Designing a nanobody against a bacterial DksA/TraR zinc finger protein

How can a binder grip a surface where greasy side chains lie among polar and charged ones? This site, on a bacterial zinc finger DksA/TraR C4-type domain-containing protein, offers helices that mix leucine and valine with glutamine, beside a loop bearing arginine, aspartate and phenylalanine.

Target sequence: MATKTKEINGLTEQQWQELQKLLEGKRRELVKSIETMRARDMEFDPDDNLEELDQAAINQLQAVQLRVLDKEVKLLREVDRTLAKFDTEEFGLCEGTEEPIGYPRLKVRPWARYSIEYAEEKERLEKQTSSRLPGR

Starting nanobody: EVQLVESGGGLVQPGGSLTLSCAASGFTGSFYVDAWYRQAPGKKRELVAGILSSGNTFYDDSVKGRFTISRDNAKNSVYLQMNSLRAEDTAVYYCARADFVGNRAVYVVWGQGTLVTVSS

Predicted complex (target, then binder):
Amino acid sequence: MATKTKEINGLTEQQWQELQKLLEGKRRELVKSIETMRARDMEFDPDDNLEELDQAAINQLQAVQLRVLDKEVKLLREVDRTLAKFDTEEFGLCEGTEEPIGYPRLKVRPWARYSIEYAEEKERLEKQTSSRLPGR
Amino acid sequence: EVQLVESGGGLVQPGGSLTLSCAASGFTGSFYVDAWYRQAPGKKRELVAGILSSGNTFYDDSVKGRFTISRDNAKNSVYLQMNSLRAEDTAVYYCARADFVGNRAVYVVWGQGTLVTVSS
């Protein structure tokens, strides 16, 4: 048995528990929001007398709300993926470097996959190399 | 029974700013989306910005970074802050509220409109 028990992946036991609690709270909020937006329990008889302008606005605003729903479903997947890391002691590690992400970043974004430094360097390098150049 | 009243339109110079307001009355529902539309002469009414029940916002690409929509639930009011105005922003601006059941919009209410003219 390793003797190091005070920190896991750069996090104190208190920080670990706090961040797990934040993620669980975020999960509950997302599930509730998604269920509200997916509720299709009321059978409407759509009024087929709607004016063309009203129907066009309805379609546009429906599409916007559906895009928001899609974003929340994707975020829920990230939250669930992150929560699973608590079972394997992988939570808190940057997926790019396997080094600790750090509590300050995780406090703000507990589902973060990368340290700020790695994410910024990765983004900088991607911009530097993101031009489409045939034969590169 | 539900009414939307816009205000804040007027004449402004290019590069200037205006804040549009939309006061809602007669609403009792809890699930709706507020939006601003605009209609220039000879053109169809187009979506400019919206704010969803979740608080998330949406902007047409032509106004992104220049316009900001917000909502004050205590005043039952919606605002559109318009900065860096251009001549092509000249239009009648309409406030709209769409009622939803679940994720399906069922009807929309329009205001009477407020004219914004951007001219030197």

All structures and binding outcomes here are computed, and none is measured. Numbering runs sequentially along each chain, without an antibody scheme. Each candidate makes substitutions in the baseline, the best binder so far.

1. Q: Binder S30 and S54 have no steady contacts, while N56 rests on target V68 and V106 on target F44. Do S30R, S54T, N56Y and V106I make the binder stick better? A: Yes, predicted binding improves, and this becomes the baseline. R30 in CDR1 forms a salt bridge with target D41, and T54 in CDR2 meets target S33 and T36. Y56 and I106 keep their predecessors' partners. Charge pairing and added packing may both help, but no substitution can be credited alone.

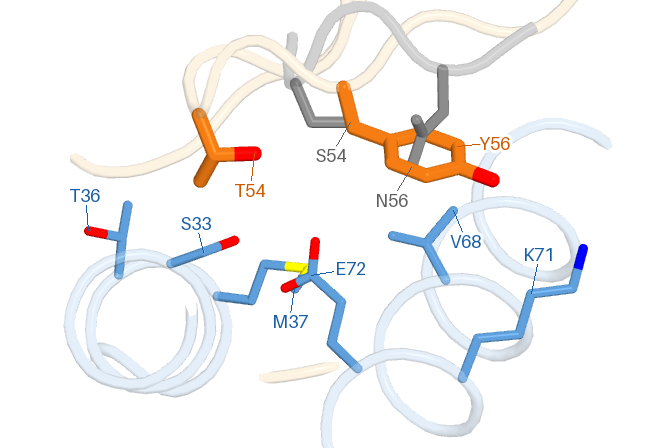
N56Y and S54T near target S33, T36 and V68, with old side chains gray, new ones orange and target residues blue. Here and below, any dashes link polar atoms that lie close in one sampled model; the text goes by what most predictions agree on, which may be fewer bonds.

2. Q: In CDR3, V101 contacts target F44, G102 makes a backbone-to-backbone hydrogen bond with target A39, R104 grazes target P46 and Q62, and V108 meets target I58. Does the candidate with V101F, G102I, R104S and V108K outperform the baseline? A: No, it is predicted to underperform badly. No reliable bound arrangement emerges. Crowding at the glycine or a charge beside target I58 could be responsible, but the effects cannot be separated.

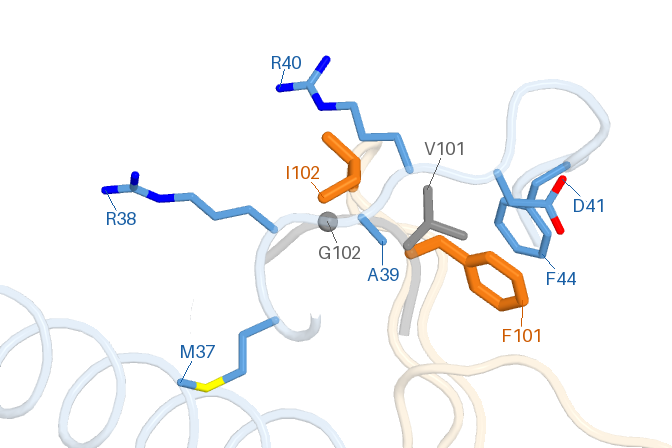
G102I and V101F, laid onto the earlier design's pose, near target A39, R40 and F44.

3. Q: Binder V101 lies against target F44. Is this binder improved by V101L? A: It appears not; predicted binding hardly changes, and the baseline stays. L101 only brushes target R40, and binder I106 loses its packing with target F44. These contacts do not explain the unchanged outcome.

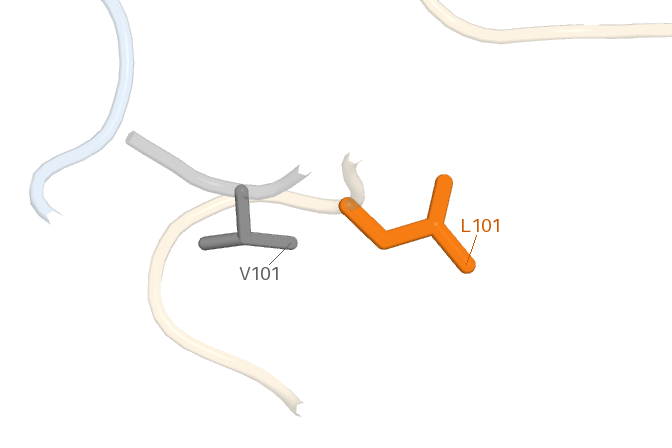
V101L, with the old binder laid onto the new pose.

4. Q: Y107 in CDR3 only skims target I58. Does the Y107S candidate bind more tightly or more loosely than the baseline? A: More tightly, by prediction, so it is carried forward. S107 also skims I58, while binder N103 gains a backbone hydrogen bond to target Q62. Removing a bulky, little-used ring may let the loop settle better.

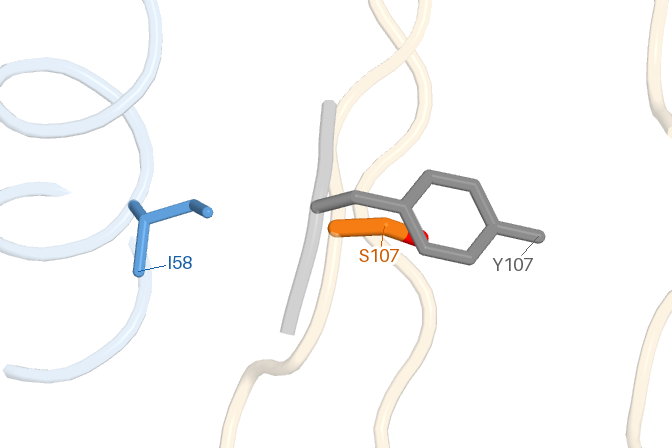
Y107S beside target I58.

5. Q: G29 in CDR1 has no steady target partner. Good or bad for binding: G29A? A: Good, in the model, and it joins the baseline. A29 lightly touches target D41 and M42. With so little contact, the benefit may come from alanine restricting a flexible backbone.

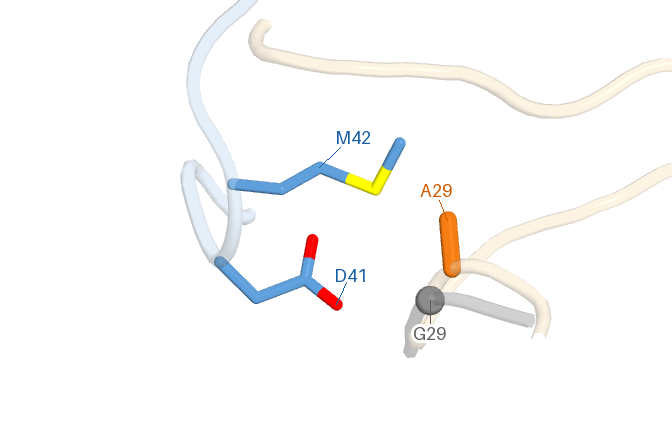
G29A beside target D41 and M42.

6. Q: F58 in CDR2 covers target L61 and V64. Does the F58L candidate still hold on as well as before? A: No, it is predicted to hold on far less well. The binder cannot be placed with confidence. Leucine is also hydrophobic, so this patch probably needs the ring's reach or flat shape.

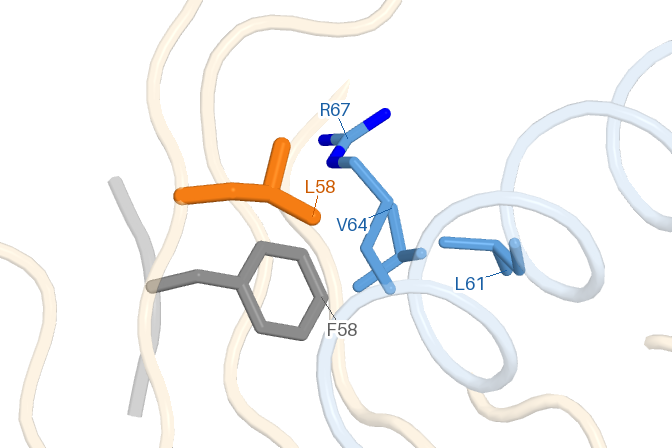
F58L with target L61, V64 and R67.

7. Q: A105 in CDR3 sits against target Q62 and makes a backbone hydrogen bond to it. Does A105Y make the binder stick better? A: No, it makes predicted binding much worse. Y105 merely grazes target F44, and binder G102 loses its bond to target A39. The ring is probably too large for this spot and displaces the loop.

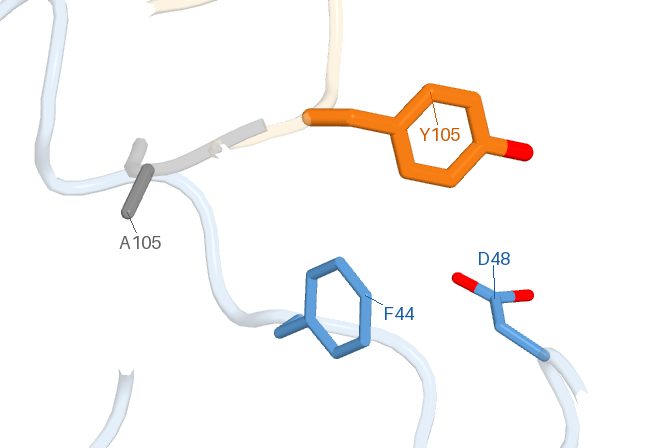
A105Y near target F44 and D48, with the old binder laid onto the new pose.

8. Q: Binder F58 contacts target L61 and V64, and F100 contacts target Q62 and Q65. Binder N103 hydrogen-bonds to both glutamines, and A105 to Q62. Does the candidate with F58L, F100H, N103S and A105L outperform the baseline? A: No, its computed binding falls far short. L58 keeps only target V64, and H100 scarcely reaches target Q65. S103 finds backbone bonds to target M37, D41 and Q65, and L105 meets target L61 and Q62. F58L is damaging alone and may suffice to explain this, leaving the others' roles uncertain.

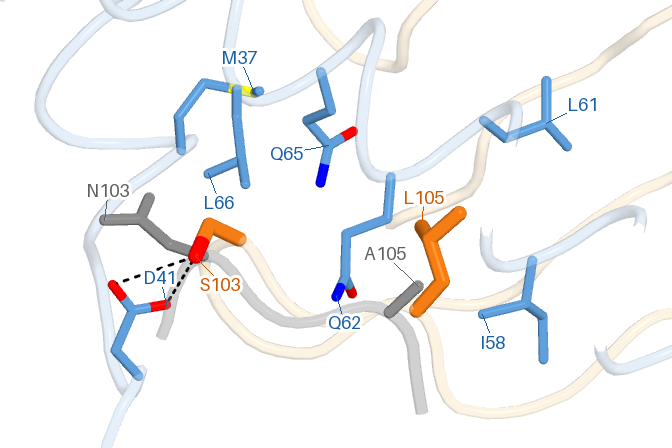
N103S and A105L among target M37, D41, L61, Q62 and Q65.

9. Q: Y56 in CDR2 leans on target V68. Is this binder improved by Y56F? A: It appears not; modelled binding is about the same, and tyrosine stays. F56 still rests on V68, suggesting that the hydroxyl contributes little.

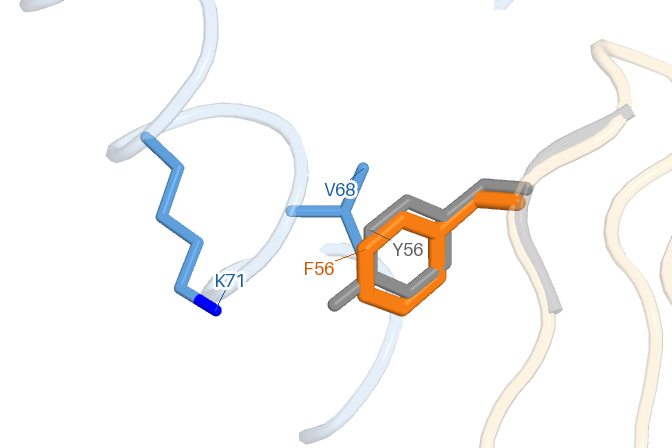
Y56F beside target V68 and K71.

10. Q: Binder A105 packs against target Q62 and bonds to it through the backbone. Does the A105N candidate bind more tightly or more loosely? A: Much more loosely, the model predicts. N105 has no lasting contact, and binder F27 loses target M42. Asparagine could in principle pair with glutamine, but, as with tyrosine, there seems to be too little room.

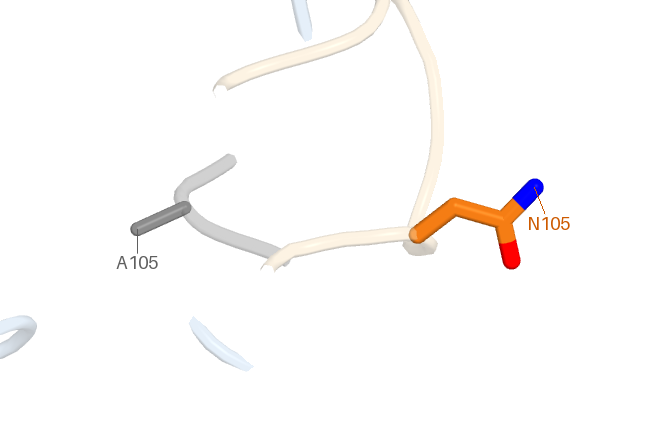
A105N, with the old binder laid onto the new pose.

11. Q: Binder F58 spans target L61 and V64. Good or bad for binding: F58N? A: Bad, by a wide predicted margin. The model finds no convincing placement. A small polar amide suits two greasy side chains poorly, and together with F58L this suggests a need for a large hydrophobic ring.

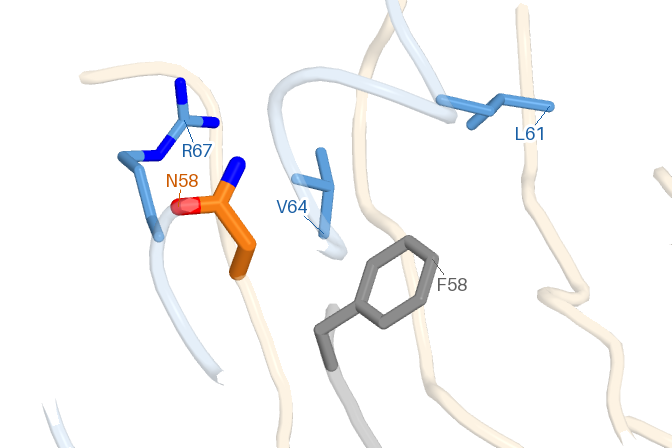
F58N with target L61, V64 and R67.

12. Q: Binder A29 brushes target D41 and M42, A98 grazes target L61, V101 contacts target R40, M42 and F44, and N103 engages target R38, Q62 and Q65. With A29S, A98L, V101L and N103L, does the binder hold on as well as before? A: No, its predicted hold is far weaker. L98 packs against target I58 and L61, but S29 and L101 lack steady partners, and L103 moves to target M42. A poorer fit to the target loop may outweigh the new packing, though blame cannot be divided here.

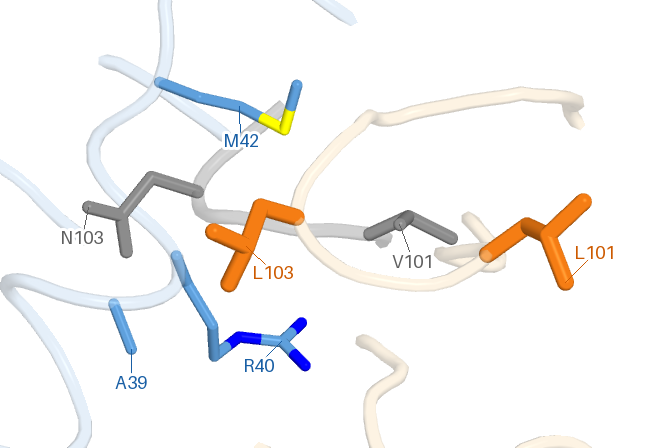
N103L and V101L near target A39, R40 and M42, with the old binder laid onto the new pose.

13. Q: N103 in CDR3 rests on target R38 and hydrogen-bonds to target Q62 and Q65. Does N103L alone make the binder stick better? A: No, predicted binding becomes much worse. L103 keeps the backbone bond to target Q62 and packs against target Q65, L66 and L69, but gives up the R38 contact and the Q65 bond. Binder R30 also loses its backbone bond to target D41. A compact polar side chain plausibly positions this loop better than a greasy one.

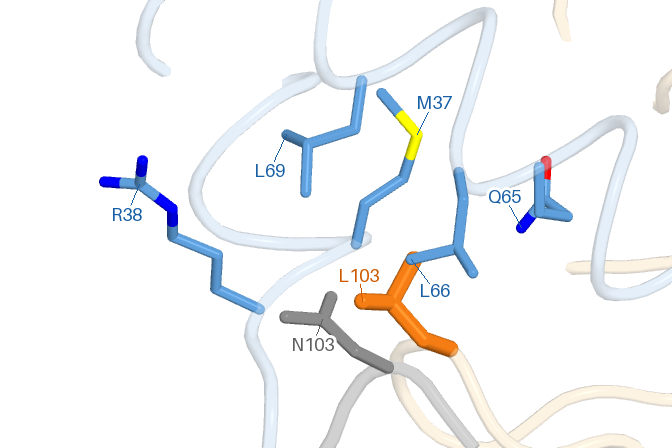
N103L among target R38, Q65, L66 and L69.

14. Q: F31 in CDR1 contacts target T36, M37 and Q65. Does the F31N candidate outperform the baseline? A: No, they are predicted to perform alike, and the baseline stands. N31 still meets target T36 and M37, and hydrogen-bonds to the M37 backbone and to Q65. These bonds may offset those that binder N103 loses to target Q62 and Q65.

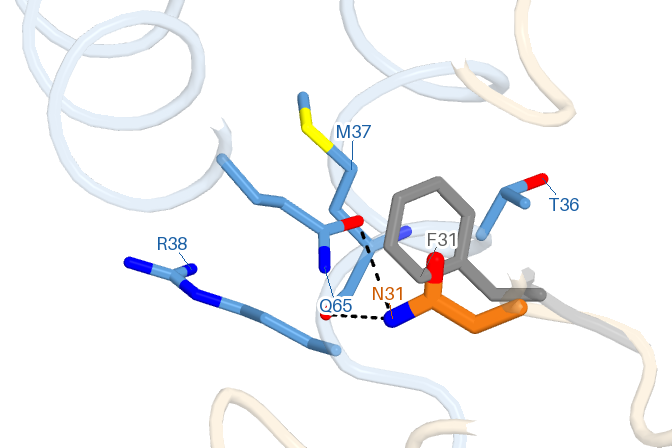
F31N with target T36, M37, R38 and Q65.

15. Q: The ring of binder Y56 lies on target V68. Is this binder improved by Y56A? A: It appears not; predicted binding worsens. A56 only just reaches target V68 and E72, and binder F58 loses target L61. Since phenylalanine is tolerated here, the missing ring is the likely cause.

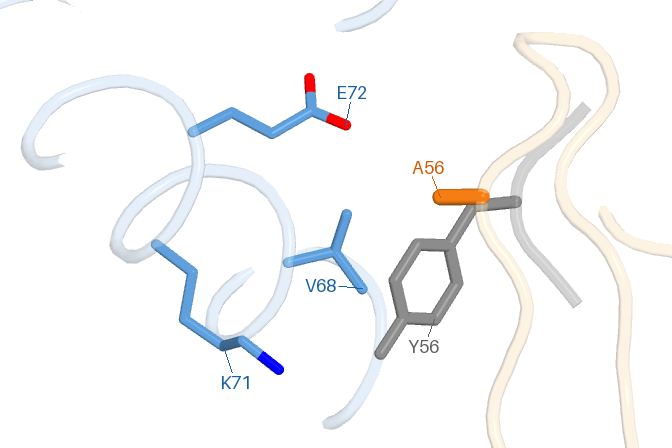
Y56A near target V68, K71 and E72.

The best design is candidate 5, carrying G29A, S30R, S54T, N56Y, V106I and Y107S. It is predicted to bind far better than the start, with moderate confidence in its modelled interface.

Final sequence: EVQLVESGGGLVQPGGSLTLSCAASGFTARFYVDAWYRQAPGKKRELVAGILSTGYTFYDDSVKGRFTISRDNAKNSVYLQMNSLRAEDTAVYYCARADFVGNRAISVVWGQGTLVTVSS

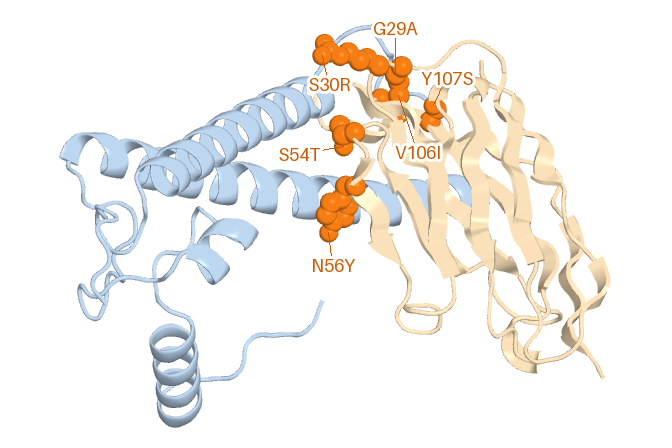
The final complex, with the target pale blue, the binder pale orange and side chains that differ from the start as orange spheres.

What does this target want? The predictions favor aromatic rings on its hydrophobic helix surface: binder F58 over target L61 and V64, and tyrosine or phenylalanine at binder position 56 over target V68. Near target Q62 and Q65, they favor a polar N103 and a small A105 in the binder, while position 31 accepts either phenylalanine or asparagine. Binder A29 and S107 each help despite little contact, and R30, T54, Y56 and I106 help as a group. Binder V101 and G102 meet the target loop, and framework Y37, R45, L47 and W110 supply further contacts whose importance is untested. The predictions argue against removing the rings at binder positions 56 and 58, enlarging A105, or trading N103 for leucine.